The starting design is a helical minibinder of 90 residues, modelled against elongation factor 1-beta from Methanococcus aeolicus. All structures and outcomes here are computed predictions, not measurements.

Target sequence: MGIVMVKLKVMPVSPEVNKDELSAKIKETVESMDIICRNIEVEPLAFGLYAVFPLIEMEEKEGGTEPVEEALANLDDVESVESVEVSLV

Starting binder: SRRRRAEDLRRERGAFRRRYGLSGPDAERLFDLLREEFEEAARDPERAERELIESAAELEREARRDPRYDAAVQRAAGAYMLFLLRRLRQ

The predicted pose of the binder on its target:
Amino acid sequence: MGIVMVKLKVMPVSPEVNKDELSAKIKETVESMDIICRNIEVEPLAFGLYAVFPLIEMEEKEGGTEPVEEALANLDDVESVESVEVSLV
Amino acid sequence: SRRRRAEDLRRERGAFRRRYGLSGPDAERLFDLLREEFEEAARDPERAERELIESAAELEREARRDPRYDAAVQRAAGAYMLFLLRRLRQ
């Protein structure tokens, strides 16, 4: 059983979604699943659009990151979620 | 296919324009440029998202030089860019 660090990429449904509020919802959702949220970075892209990158630490489990990605994708303000980096610790 | 993707994009662009109430030649030109960058980026799927974002950032810098560029145009362009990024994943 190992620990993995996962960098996720979360896109909001609109540039008008408040990035601080979205980041807070992401952290709350991840931690409610007993997953450590190490930090969250917000990257501006263009025209006010941004992406949010939570860095999470979780136990290597069957199903991988799918449950946390699904939970985040179900948030009203989230357009998409994907894993962009996965590292064993 | 590229032709089907282009036809879908034109239809979706029309829906975005109706939803957000966009008009005026500067908004239309900016959307045309974003669409063109999407079509060019889609030619190389492995790099498409990065190339679209980089091209959009350059377009933003140019658009900011136009005195008619305002918050409404920025919001519309950002929403359209998000729509284009979603299409790349499909």

The binder sits around Phe47, a loop residue of the target. Leu30 and Leu34 of binder helix 2, Glu60 of helix 3, Tyr69 of the following loop, and Gln74 and Ala77 of helix 4 all lie against it. Nearby, binder Ile53, Met81 and Leu82 cover a hydrophobic patch formed by target Val13, Leu45, Ala46 and Leu49. Salt bridges join binder Glu49, Arg75 and Arg86 to target Lys9, Glu16 and Glu79, respectively. Each variant is built on the best design so far, the incumbent, and compared with it.

## Histidine at 86

What verdict would you give p.Arg86His for binding the target? Neutral; predicted binding is about flat. On binder helix 4, Arg86 forms a salt bridge with target Glu79, and the shorter histidine offers a hydrogen bond instead. One polar contact seems to stand in for the other, and the starting design remains the incumbent.

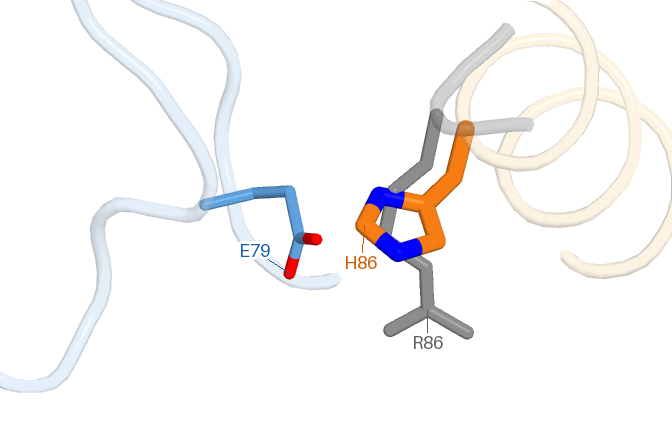
p.Arg86His beside target Glu79, with the old side chain gray, the new one orange and the target blue. Dashes in these pictures mark polar contacts in a single prediction; the description keeps to bonds found in a majority of the models.

## Positions 78 and 79

Does p.Gly78Phe + p.Ala79Ile impair binding? Yes, modelled binding is impaired. Both helix 4 residues originally only graze the target. Now Phe78 presses on target Ala46, Phe47 and Leu49, and Ile79 on target Pro15, but the binder shifts and its Leu30 and Leu34 leave Phe47. The added bulk probably disturbs the fit, though neither replacement can be blamed alone. Both are dropped.

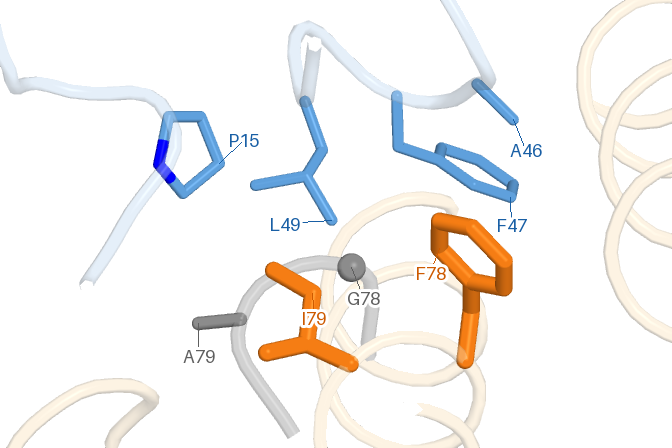
p.Gly78Phe + p.Ala79Ile near target Pro15, Ala46, Phe47 and Leu49, with the old binder laid onto the new pose.

## Serine at 74

Is p.Gln74Ser something you would regret ordering? Probably; binding is expected to worsen. Gln74 on binder helix 4 lies against target Phe47, whereas serine scarcely reaches that residue or Gly48. Binder Leu59 gains contact with Phe47, but Leu34 and Tyr69 lose it. Glutamine's length appears to help enclose the ring, and it stays.

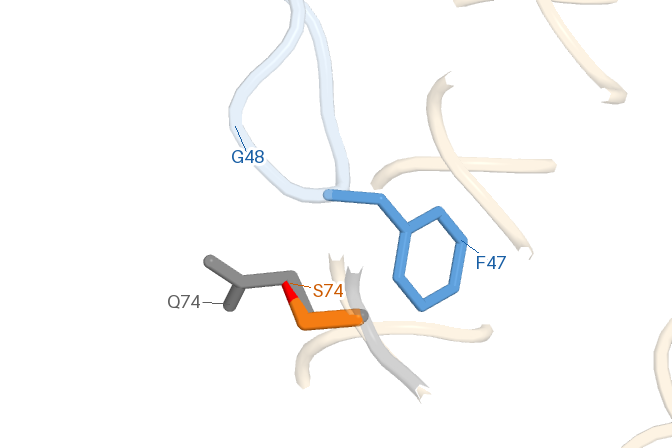
p.Gln74Ser beside target Phe47 and Gly48.

## Glutamine at 82

Does p.Leu82Gln push affinity up or down? Down, by prediction. Leu82 on binder helix 4 touches target Val13 and Leu49. Glutamine keeps Leu49, loses Val13, meets Glu79 and hydrogen-bonds to the backbone of target Pro12. That bond may not repay the cost of stripping water from an amide in a largely hydrophobic spot. The incumbent stands.

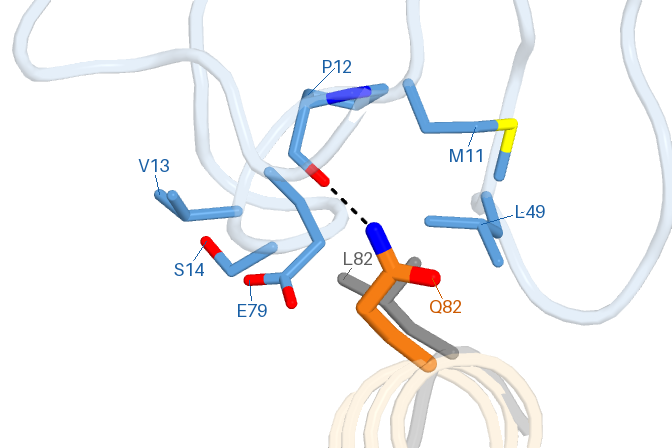
p.Leu82Gln among target Pro12, Val13, Leu49 and Glu79.

## Positions 56 and 82

How would you judge p.Ala56Val + p.Leu82Ala for binding? Favourably; computed binding goes up. On binder helix 3, Ala56 only brushes target Ala46 and Phe47, while valine rests against Phe47. On helix 4, Ala82 gives up target Val13 but touches Leu49 and Glu79, and binder Ala79 and Arg86 now reach target Ser14 and Ser80, respectively.

Valine may fill a gap while alanine lets helix 4 settle, although this variant cannot divide the credit. The pair enters the incumbent.

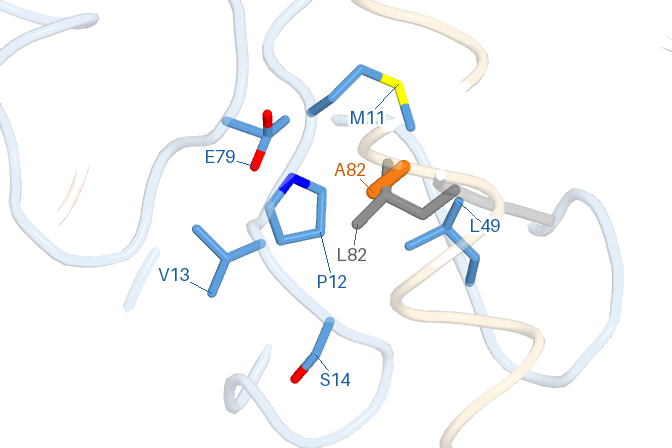
p.Leu82Ala among target Met11, Val13, Ser14, Leu49 and Glu79.

## Leucine at 82

Does p.Ala82Leu harm binding? Yes, predicted binding is greatly impaired. With Val56 still present, the restored leucine adds target Met11 and Val13 to alanine's partners, Leu49 and Glu79. Yet binder Ala79 loses target Ser14, and binder Arg86 loses target Ser80. A larger side chain can touch more of the target while apparently propping its neighbours away. Ala82 matters in its own right here and is kept.

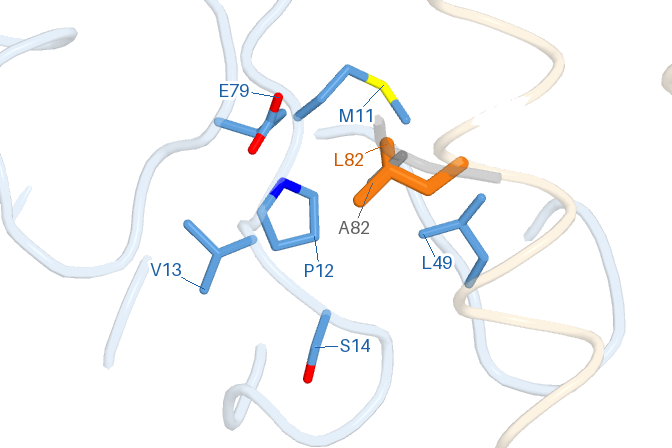
p.Ala82Leu among target Met11, Val13, Leu49 and Glu79.

## Arginine at 57

Would you regret ordering p.Ala57Arg? No, it improves modelled binding. Ala57 on binder helix 3 makes only glancing contact with target Ala46. Arginine extends to the backbone of target Pro44 and Leu45 and forms hydrogen bonds there. A long donor side chain plausibly suits the carbonyl oxygens of this strand. Arg57 is carried forward.

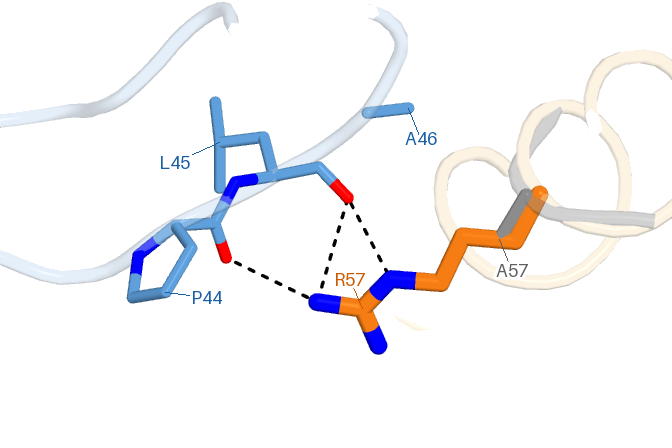
p.Ala57Arg beside target Pro44, Leu45 and Ala46.

## Positions 2 and 57

Which way does p.Arg2Trp + p.Arg57Thr move affinity? Down, in the model. Position 2 on binder helix 1 has no consistent target contact with either side chain. Thr57 just skims target Leu45 and Ala46, without arginine's backbone hydrogen bonds. Their loss is the likelier cause, though the replacements are not tested separately. New contacts from binder Arg19 and Tyr20 to target Glu16 do not rescue the variant, and it is set aside.

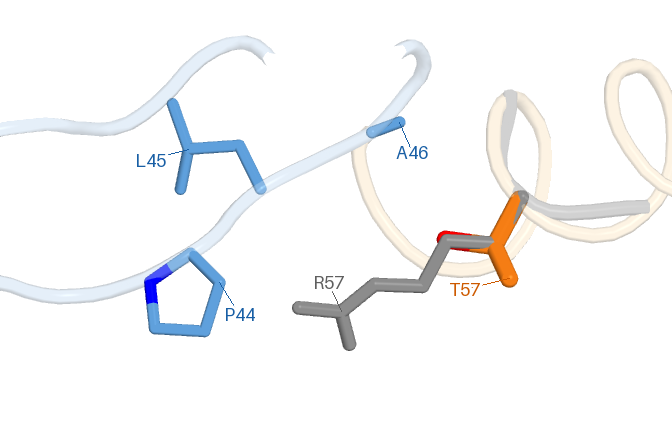
p.Arg57Thr beside target Pro44, Leu45 and Ala46.

## Positions 4 and 60

What is your verdict on p.Arg4Lys + p.Glu60Tyr? Very unfavourable; predicted binding falls sharply. In the incumbent, Arg4 on helix 1 has no lasting contact with the target, while Glu60 on helix 3 lies against target Ala46 and Phe47 and hydrogen-bonds to the Phe47 backbone. The variant cannot be placed reliably, so its contacts offer no explanation. Losing Glu60 is a reasonable but unproven suspect. Neither replacement is kept.

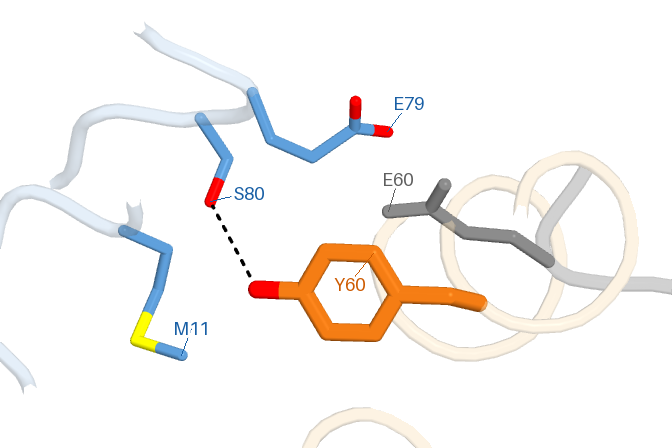
p.Glu60Tyr with target Met11, Glu79 and Ser80, the old binder laid onto the new pose.

## Histidine at 79

Does p.Ala79His weaken binding? Yes, computed binding suffers. Ala79 on binder helix 4 rests on target Ser14, whereas histidine meets Pro15 and Glu16 and hydrogen-bonds to the latter. Binder Arg75 no longer packs against Glu16, and Leu34 and Tyr69 leave target Phe47, although binder Arg57 and Ala63 gain contacts. The larger ring may crowd this target loop. Alanine stays.

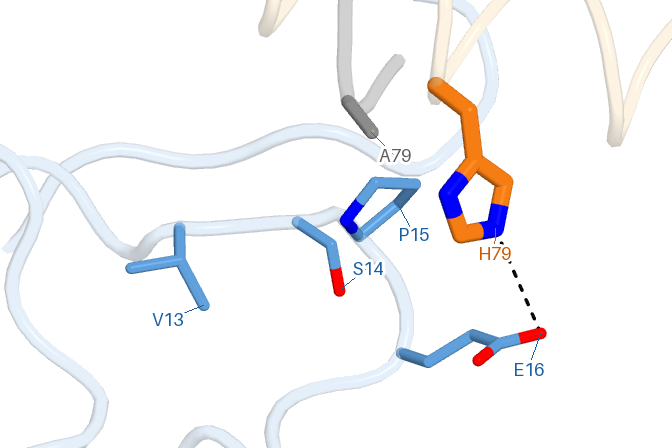
p.Ala79His along target Val13, Ser14, Pro15 and Glu16.

## Alanine at 56

Is p.Val56Ala an order you would regret? Probably; predicted binding gets much worse. Alanine on binder helix 3 still touches target Phe47, but other packing disappears: binder Ile53 with target Leu45, Ala82 with Glu79, and Arg86 with Ser80. Valine's extra bulk seems to help seat both helices. This reversal shows that Val56 also contributes, and it is retained.

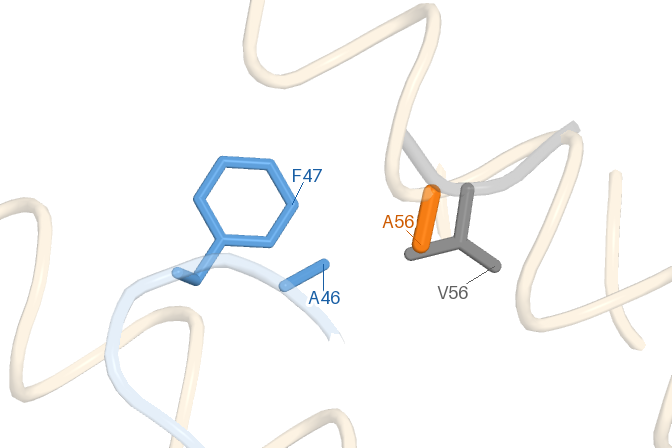
p.Val56Ala beside target Ala46 and Phe47.

## Arginine at 83

In your opinion, does p.Phe83Arg raise or lower affinity? It raises predicted affinity slightly. Phe83 on binder helix 4 hardly meets target Glu79, while arginine lies against it and forms a salt bridge. Binder Arg89 also ceases to sit near the like charge of target Lys9. Around target Phe47, binder Ala63 gains contact as Leu34 and Tyr69 lose it. Better charge matching may explain the small gain, and Arg83 joins the incumbent.

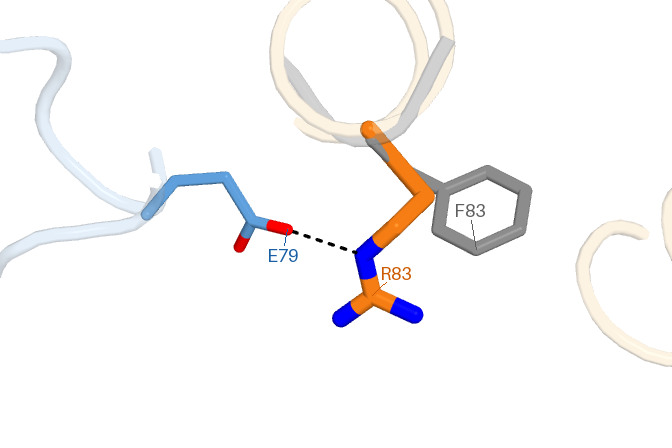
p.Phe83Arg beside target Glu79.

## Alanine at 78

How would you rate p.Gly78Ala for binding? Very unfavourably; modelled binding drops steeply. Gly78 on binder helix 4 lightly touches target Pro15, Ala46, Phe47 and Leu49. Alanine presses on Pro15 and Phe47, while binder Ala63 and Ala77 lose Phe47 and binder Ala79 loses Ser14. Binder Arg2 also picks up target Asn74, Leu75 and Asp76. There seems to be no room for even a methyl group, which fits the earlier variant containing Phe78. Glycine stays.

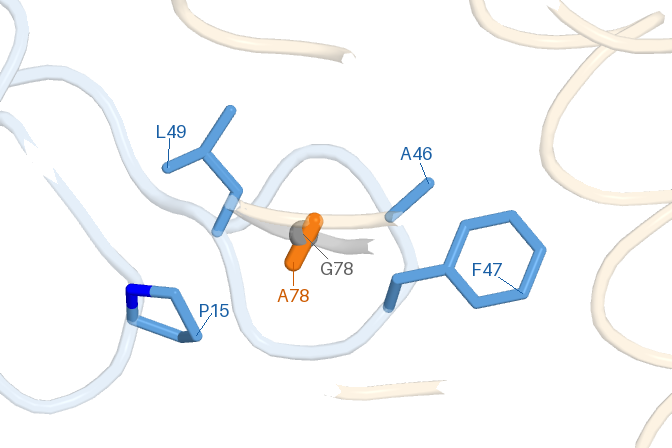
p.Gly78Ala among target Pro15, Ala46, Phe47 and Leu49.

## Positions 60 and 82

Does p.Glu60Phe + p.Ala82Tyr impair binding? Yes, severely, according to the prediction. No dependable binding arrangement emerges, so only the old contacts offer clues. Phenylalanine on binder helix 3 cannot supply glutamate's hydrogen bond to the target Phe47 backbone, and tyrosine on helix 4 is probably too large for alanine's place against target Leu49 and Glu79. Either or both could be responsible, and the incumbent is unchanged.

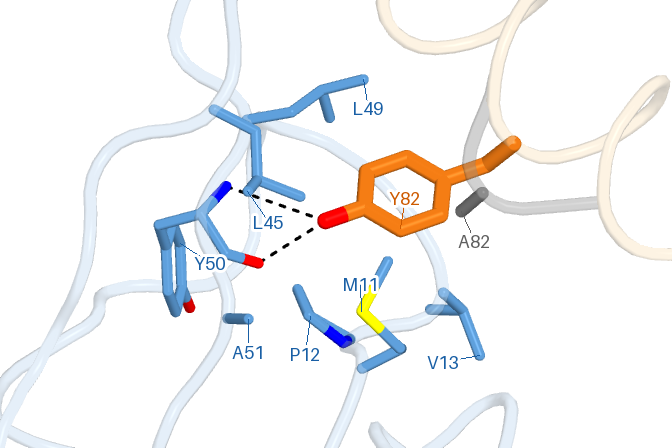
p.Ala82Tyr with target Met11, Pro12, Val13, Leu45 and Leu49.

## What the target wants

The best design carries p.Ala56Val + p.Ala57Arg + p.Leu82Ala + p.Phe83Arg. It is predicted to bind far better than the starting design, and its interface is modelled with confidence.

Final binder: SRRRRAEDLRRERGAFRRRYGLSGPDAERLFDLLREEFEEAARDPERAERELIESVRELEREARRDPRYDAAVQRAAGAYMARLLRRLRQ

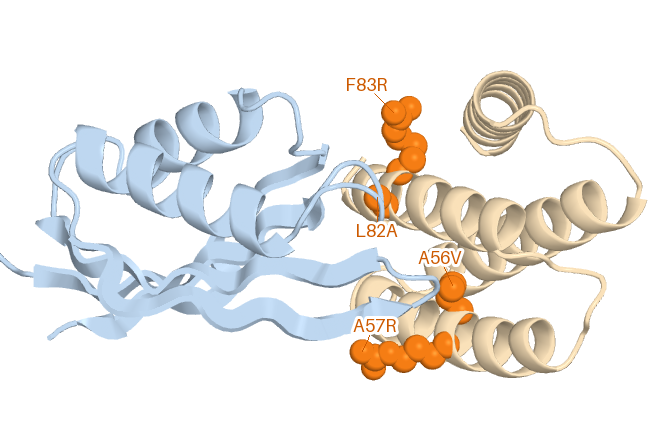
The final complex, with the target pale blue, the binder pale orange and the side chains that differ from the start as orange spheres.

The predictions favour a snug enclosure for target Phe47, built from binder Leu30, Val56, Glu60, Ala63, Gln74 and Ala77, with Ile53 and Met81 covering the neighbouring hydrophobic residues. Valine does better than alanine at 56, and glutamine better than serine at 74. They also favour hydrogen bonds to the target backbone from binder Arg57 and probably Glu60, although Glu60 is never replaced alone.

Positive binder side chains suit the acidic residues around this core. In the final model Arg57 pairs with target Glu43, Arg75 with Glu16, Arg83 and Arg86 with Glu79, and Arg89 with Glu82. Histidine serves about as well at 86 in the starting design.

Where helix 4 passes over the target's loops, the predictions favour small binder residues: glycine at 78 and alanine at 79 and 82. They argue against added bulk at these positions and, less certainly, against aromatic rings at 60. A larger side chain on this face can gain contacts of its own while costing the binder its fit elsewhere.